Interviewer: The target is an AraC family transcriptional regulator from Hahellaceae, possibly a single domain of it, and the starting design is a 65-residue minibinder.

Target sequence: MRVAKDWLSALNAMNGRLRIASAVLALFFCFWSATSTAEVPTAELAKKTEQLKQDIVNLNRELMKLEEDVLYPLDTQVVIFLGVDENAPFTLESVELLIDKKFATSYLYSDREIQALKRGGVQRLHVGNLTTGGHNIQAVFNGRGADNKFFRSTAKASFSKQAGAKYLELRVEPRPGQPMQPTFRIQELR

Starting design: SNEDIKEVAKILLEELKKQGISPELFMRRYRKKVKEDSDDDDEDDEEVEATLNLLEYYVIRAMNQ

Folding the sequences together gives this model.
Amino acid sequence: MRVAKDWLSALNAMNGRLRIASAVLALFFCFWSATSTAEVPTAELAKKTEQLKQDIVNLNRELMKLEEDVLYPLDTQVVIFLGVDENAPFTLESVELLIDKKFATSYLYSDREIQALKRGGVQRLHVGNLTTGGHNIQAVFNGRGADNKFFRSTAKASFSKQAGAKYLELRVEPRPGQPMQPTFRIQELR
Amino acid sequence: SNEDIKEVAKILLEELKKQGISPELFMRRYRKKVKEDSDDDDEDDEEVEATLNLLEYYVIRAMNQ
Repeated sequence: MRVAKDWLSALNAMNGRLRIASAVLALFFCFWSATSTAEVPTAELAKKTEQLKQDIVNLNRELMKLEEDVLYPLDTQVVIFLGVDENAPFTLESVELLIDKKFATSYLYSDREIQALKRGGVQRLHVGNLTTGGHNIQAVFNGRGADNKFFRSTAKASFSKQAGAKYLELRVEPRPGQPMQPTFRIQELR
Repeated sequence: SNEDIKEVAKILLEELKKQGISPELFMRRYRKKVKEDSDDDDEDDEEVEATLNLLEYYVIRAMNQ
């Protein structure tokens, strides 16, 4: 929380370094400033919301001037997020991701990264491309359970890839009814 | 806060829909622009990346609702 607010404030002060990005971050700064006020009258909130909408339109106009040079076409793109529930009884140390039984990515977490995830952050674990049709995803979670002993678990899912970007989420959560045990999910976002 | 970013994501999504702009494409272009404007230094790239991830995540989740 404080780190994100401090970062936005610092970027605002450095307007000359992040011209177009600072315009969008200025939208966040204006919104963050309004929400930092203990109480915002309904009329004042409506004015700030309308300002945000106008700034979005102006920003999009500027972004459309940029040439698209991304290596991954949107129609085949897959994005896989990772999140950790604040109350998950699991200290995540690493994750390994396989798509259609082929290695996609692996990641080793620092203490700082795990704390950020537990505070509600989200990691963009993998960005890739997949053909249209059915696919399988497997995630192997390594870490330590509530008893601080090594714990390894695998989550699997099937999904259909269609034209347009596909989004999936990996989640580490407390098991319903057994909150001292972790559960690992793969969920389609879109 | 995460709840503030979540509310910003809802407002962003509604305006993108109103303007007929693909949210996925907008977020992809925005992420690219932010990275092009960043220094090569290792200053706060991690914090910028975390904010971009959370914003994109909430925009996509809001589309699913």

How does the binder sit?

Designer: Every structure and effect here is computed, not measured. The binder has three helices. The first lies along the target's Phe28, Trp32 and Ile56. The second meets the target's Leu59, Leu63 and Leu74. On the third, binder Tyr57 nestles among target Phe81, Val122 and Leu189, while binder Glu46 and Glu56 form salt bridges with target Arg112 and Arg124.

Interviewer: What is the expected outcome of serine in place of the binder's Asp4, with glutamine in place of Arg28?

Designer: Probably improved binding, and this variant becomes the working design. Ser4 stays against target Trp32 and hydrogen-bonds to it, where the aspartate bonded to target Thr35. Gln28 gives up the arginine's hydrogen bond to the target's Tyr72 backbone and only brushes that region. Both mutations remove a charge, but their contributions can't be separated.

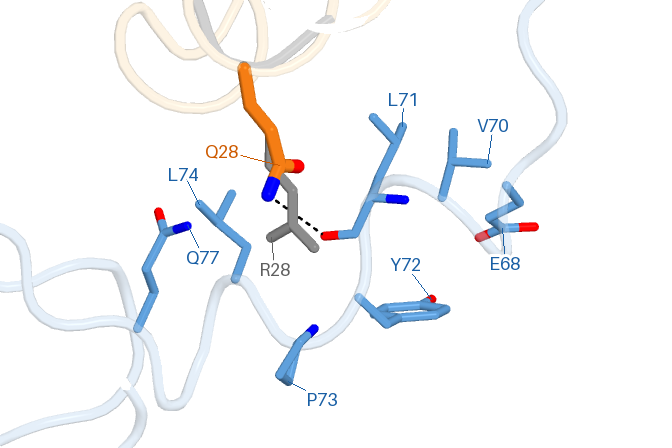
Glutamine (orange) in place of binder Arg28 (gray), with target residues including Val70, Tyr72 and Leu74 in blue. Throughout, dashed lines are the polar contacts of just the one model drawn; the text counts only contacts that most of the models share.

Interviewer: Quick check on leucine in place of Tyr30: gain, loss, or wash?

Designer: A predicted gain, and it is carried forward. The tyrosine touched target Ala21, Leu25 and Leu59, whereas leucine settles against target Val24 and Leu63. Binder Gln28 also comes to rest on target Tyr72. A compact, nonpolar side chain plausibly fits this aliphatic patch better than a large ring bearing a hydroxyl.

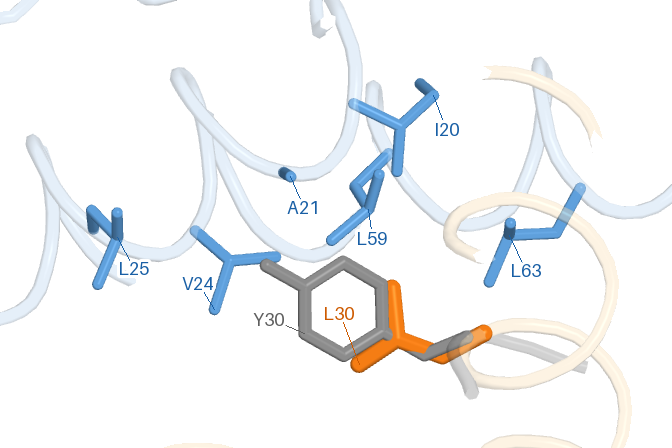
Leucine in place of binder Tyr30, near target Ala21, Val24, Leu25, Leu59 and Leu63.

Interviewer: Take aspartate in place of Ser4, lysine in place of Gln28 and alanine in place of Tyr57. Is binding increased, decreased, or unchanged?

Designer: Greatly decreased in the prediction, so the working design stays. The binder can no longer be placed reliably, leaving no new contacts to read. Alanine lacks the ring that Tyr57 packs with and the hydroxyl it offers target Glu169. That could be costly, but so could either of the other mutations.

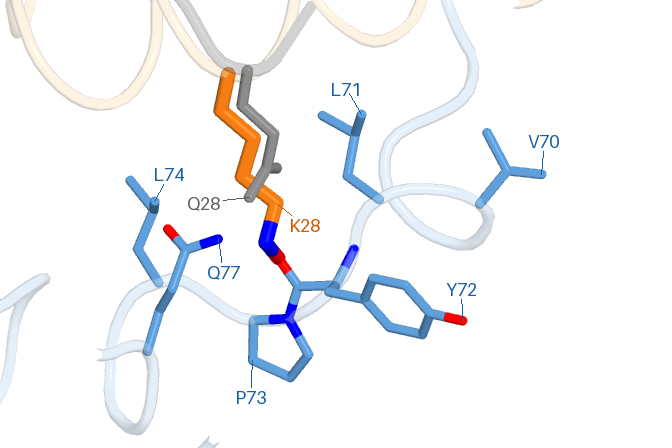
Lysine in place of binder Gln28, with target Val70, Tyr72, Leu74 and Gln77.

Interviewer: Do valine in place of Ile21, glutamine in place of Leu25 and glutamine in place of Glu56 strengthen the hold?

Designer: No, predicted binding stays roughly where it was, and they aren't kept. Val21 and Gln25 only graze their respective target partners, Asn60 and Leu74. Gln56 still lies on target Phe81 but loses the salt bridge to Arg124. Binder Glu24 also loses its bridge to target Arg190. New hydrogen bonds, including one from Glu24 to target Tyr167, may compensate.

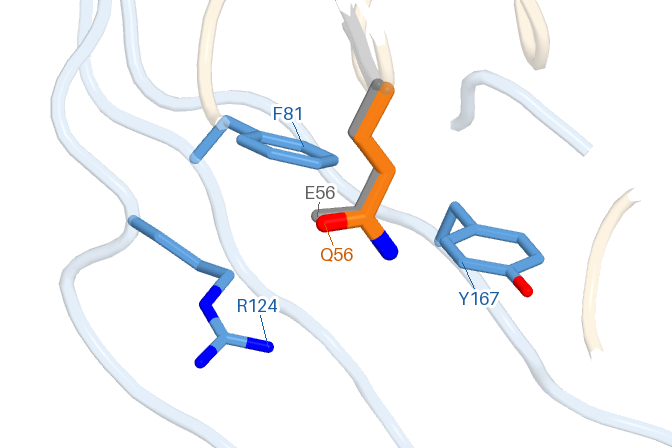
Glutamine in place of binder Glu56, beside target Phe81, Arg124 and Tyr167.

Interviewer: What should we expect from leucine in place of Val8 and glutamine in place of Asp39?

Designer: Probably unchanged binding, so neither is adopted. Leu8 keeps the valine's contacts with target Phe28 and Phe31 and also reaches Leu52. Elsewhere, binder Leu30 loses touch with target Val24, which may offset that. Position 39, in a binder loop, hardly meets target Arg17 with either side chain.

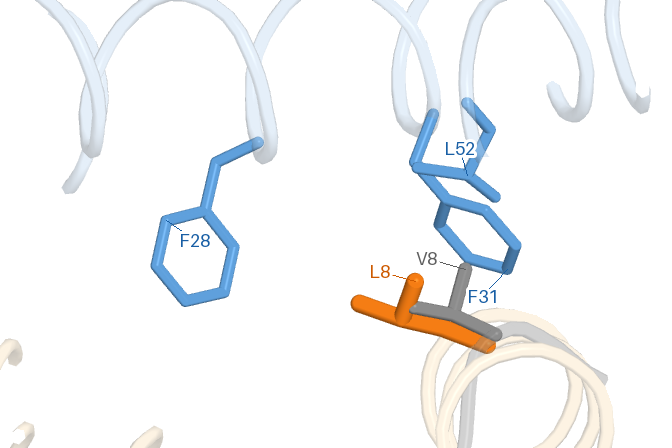
Leucine in place of binder Val8, among target Phe28, Phe31 and Leu52.

Interviewer: Isoleucine in place of Gln28, tryptophan in place of Arg31 and tyrosine in place of Leu55: gain, loss, or wash?

Designer: A large predicted loss, and the variant is dropped. Ile28 leaves target Tyr72 for Leu74 and Gln77. Trp31 lies against target Arg124 as the arginine did, without the like charge. Tyr55 hydrogen-bonds to the backbone of target Phe28, a residue the leucine packed against. The two bulky rings may be hard to accommodate, though no single mutation can be blamed.

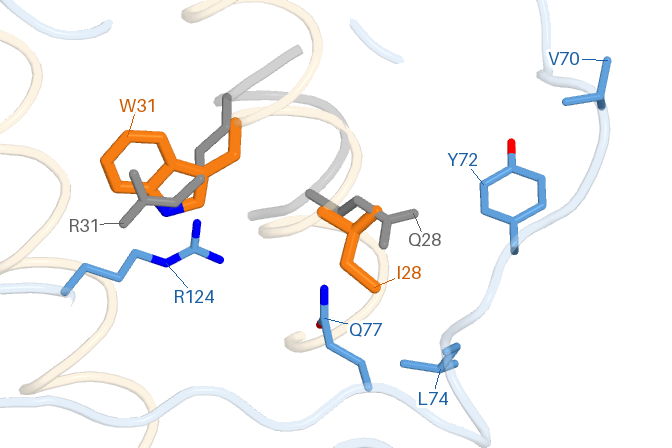
Isoleucine in place of binder Gln28 and tryptophan in place of Arg31, with target Tyr72, Leu74, Gln77 and Arg124.

Interviewer: How would you classify the effect of serine in place of Asn2?

Designer: Predicted binding is essentially unchanged, and Asn2 stays. The asparagine rests on target Gly120 and hydrogen-bonds to its backbone, while the shorter serine scarcely reaches it. That suggests this bond at the binder's tip contributes little.

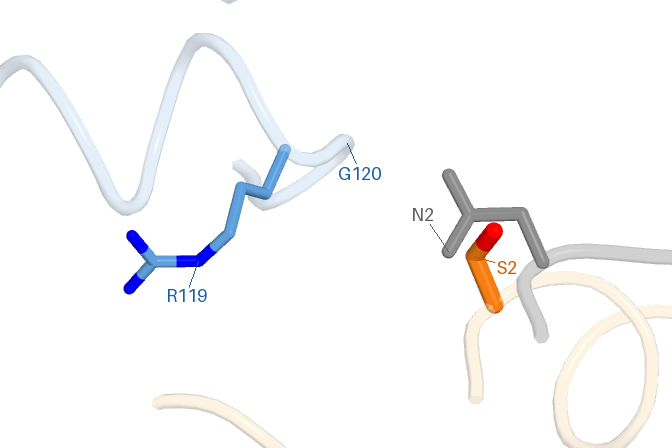
Serine in place of binder Asn2, near target Arg119 and Gly120.

Interviewer: Does methionine in place of Arg29 strengthen the binder's grip?

Designer: No, modelled binding gets weaker, so Arg29 remains. The arginine lies across target Leu63, Met64 and Leu66. Methionine keeps Leu63 and picks up target Leu71 but loses the other two, and binder Ile11 slips from target Phe31, Thr49 and Lys53. Arginine has a long hydrocarbon stem, and its reach may serve this surface better than a more hydrophobic side chain does.

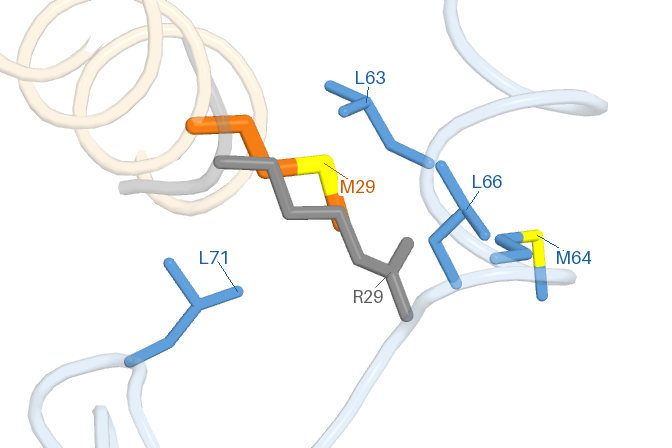
Methionine in place of binder Arg29, with target Leu63, Met64, Leu66 and Leu71.

Interviewer: What is the expected outcome of valine in place of Gln28?

Designer: Probably diminished binding, and the working design keeps glutamine. Gln28 rests against target Tyr72, whereas valine only skims target Leu74 and Gln77. A short, branched side chain seems unable to make the same contact, and valine is also less comfortable in a helix.

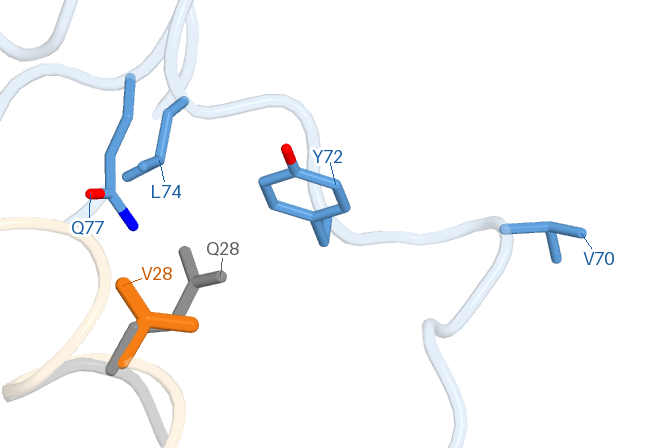
Valine in place of binder Gln28, near target Val70, Tyr72, Leu74 and Gln77.

Interviewer: And lysine in place of Gln28, by itself: gain, loss, or wash?

Designer: A large predicted loss, so it is set aside. Lysine lies on target Leu74 instead of Tyr72. Length alone evidently isn't enough. Like valine, it loses the Tyr72 contact, and its positive charge may add a penalty. This mutation could also account for the earlier loss in the variant containing Ala57, so that result doesn't establish how much binder Tyr57 matters.

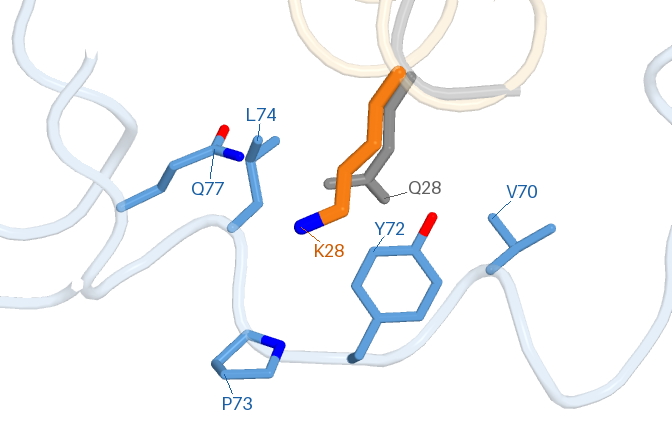
Lysine in place of binder Gln28, beside target Tyr72, Pro73 and Leu74.

Interviewer: With aspartate in place of Glu7, is binding increased, decreased, or unchanged?

Designer: About unchanged in the prediction, and the mutation isn't kept. Glu7 leans on target Phe31. Aspartate has the same charge but is one carbon shorter and makes no consistent contact, so that touch appears dispensable.

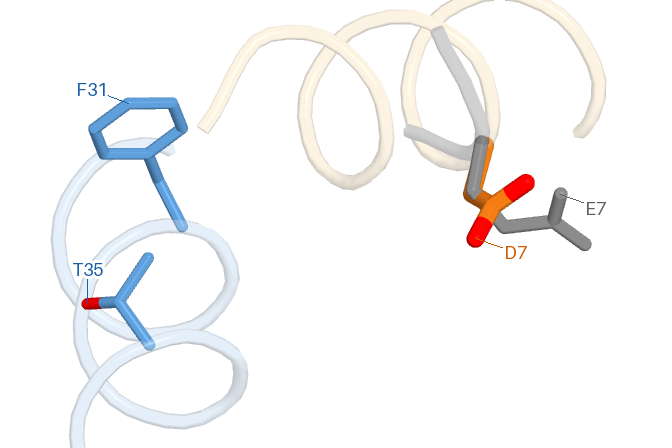
Aspartate in place of binder Glu7, with target Phe31 and Thr35.

Interviewer: Do serine in place of Asn2, isoleucine in place of Leu12 and arginine in place of Asn53 tighten the hold?

Designer: No, predicted binding gets far weaker, and the working design stands. Ser2 lets go of target Gly120, Ile12 still meets target Ile56, and Arg53 keeps the hydrogen bond to the target's Val122 backbone. Elsewhere, binder Lys32 loses its packing and Glu46 its salt bridge. Ser2 was neutral alone, which points toward the other two or the combination. A new positive charge near target Arg124 might be unfavorable, but the contacts don't settle it.

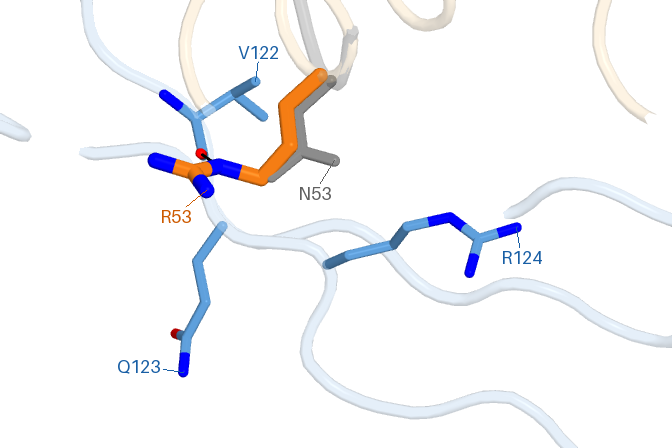
Arginine in place of binder Asn53, beside target Val122, Gln123 and Arg124.

Interviewer: What do you expect from leucine in place of Asn2, histidine in place of Leu30 and tyrosine in place of Leu55?

Designer: Much diminished binding is predicted, so none is retained. The whole binder shifts. Leu2 loses the hydrogen bond to target Gly120. His30 meets target Leu25 and Phe28 instead of Val24 and Leu63, while Tyr55 stays on Phe28. A polar ring may suit the patch around position 30 poorly. However, Tyr55 now appears in two much weaker variants without being isolated in either.

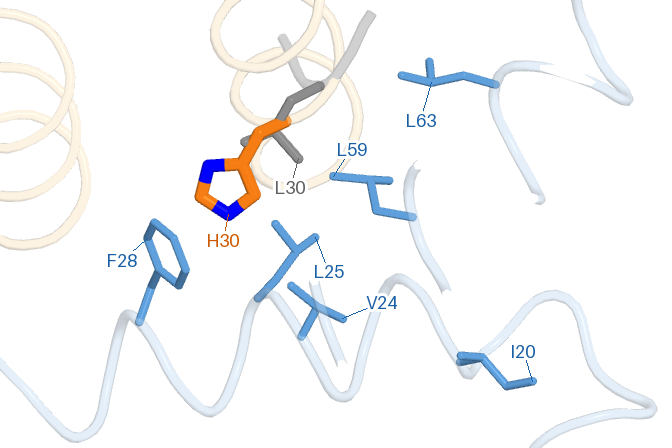
Histidine in place of binder Leu30, among target Val24, Leu25, Phe28 and Leu63.

Interviewer: Glutamate in place of Asp37, phenylalanine in place of Glu46 and leucine in place of Ala50: gain, loss, or wash?

Designer: A predicted gain, and all three enter the working design. Glu37 keeps the hydrogen bond to the target's Ile20 backbone, and its longer chain now packs against Leu18 and Ile20. Phe46 trades the salt bridge with target Arg112 for contact across Arg112, Glu113 and Ala116. Leu50 also reaches target Ala116, where alanine had no steady partner. Burying more surface likely helps, though the credit belongs to the set.

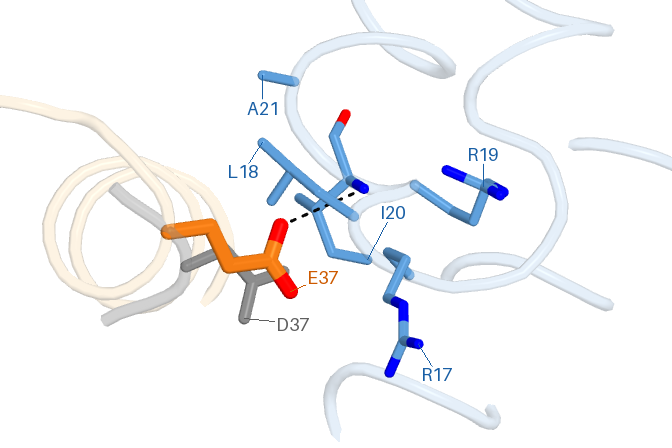
Glutamate in place of binder Asp37, near target Leu18, Arg19 and Ile20.

Interviewer: How would you classify isoleucine in place of Arg31?

Designer: Predicted binding is decreased, so Arg31 stays. The arginine packs against target Arg124 despite their like charges, and isoleucine keeps a contact there without the repulsion. New salt bridges even form elsewhere. But binder Gln28 loses a hydrogen bond to the target's Tyr72 backbone, and the first helix loses contact with target Leu52 and Val57. Arg31 may help seat the binder as a whole, since the local contacts don't explain the loss.

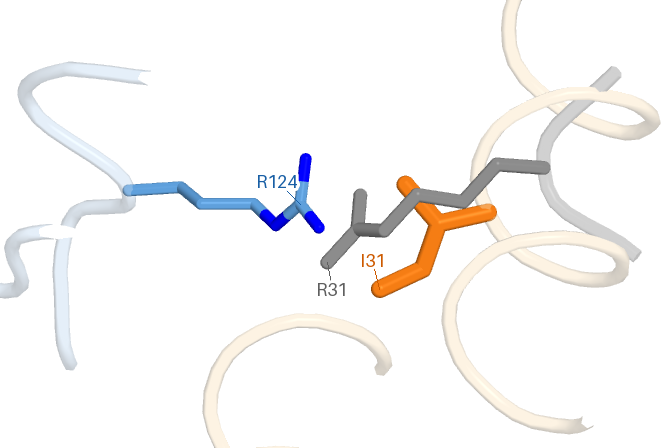
Isoleucine in place of binder Arg31, next to target Arg124.

Interviewer: Which design comes out best overall?

Designer: The one carrying Ser4, Gln28, Leu30, Glu37, Phe46 and Leu50. It is predicted to bind far better than the start, and its interface is modelled with confidence.

Final design: SNESIKEVAKILLEELKKQGISPELFMQRLRKKVKEESDDDDEDDFEVELTLNLLEYYVIRAMNQ

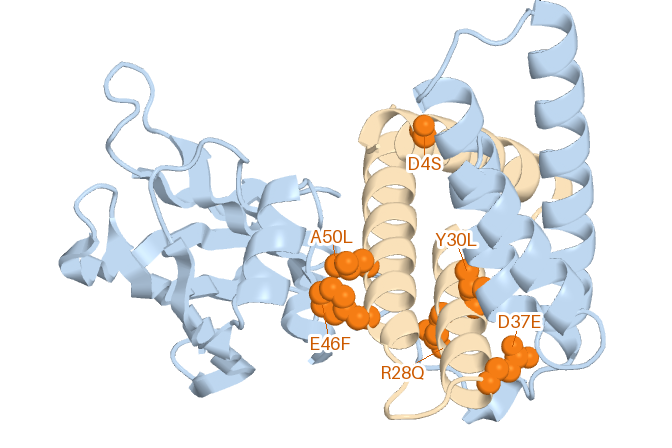
The final complex, with the target pale blue, the binder pale orange and the side chains that differ from the start as orange spheres.

Interviewer: So what does this target want from a binder?

Designer: The clearest evidence is on the binder's second helix. The predictions favor glutamine at 28 against target Tyr72, leucine at 30 against target Val24 and Leu63, and arginines at 29 and 31. They also favor glutamate at 37 together with hydrophobic side chains at 46 and 50, those two covering target Ala116. Serine at 4 is supported only alongside Gln28.

Binder Val8, Ile11, Phe26 and Tyr57 supply further nonpolar and aromatic packing in the model, though no variant isolates their contributions. Binder positions 2 and 7 tolerate shorter polar side chains.

The predictions argue against lysine or valine at 28, methionine at 29 and isoleucine at 31. Histidine at 30, tryptophan at 31, arginine at 53 and tyrosine at 55 are suspect, but only from combined mutations. Overall, they favor extending the packing near target Ile20 and Ala116 while preserving the second helix's fit, including its long polar side chains.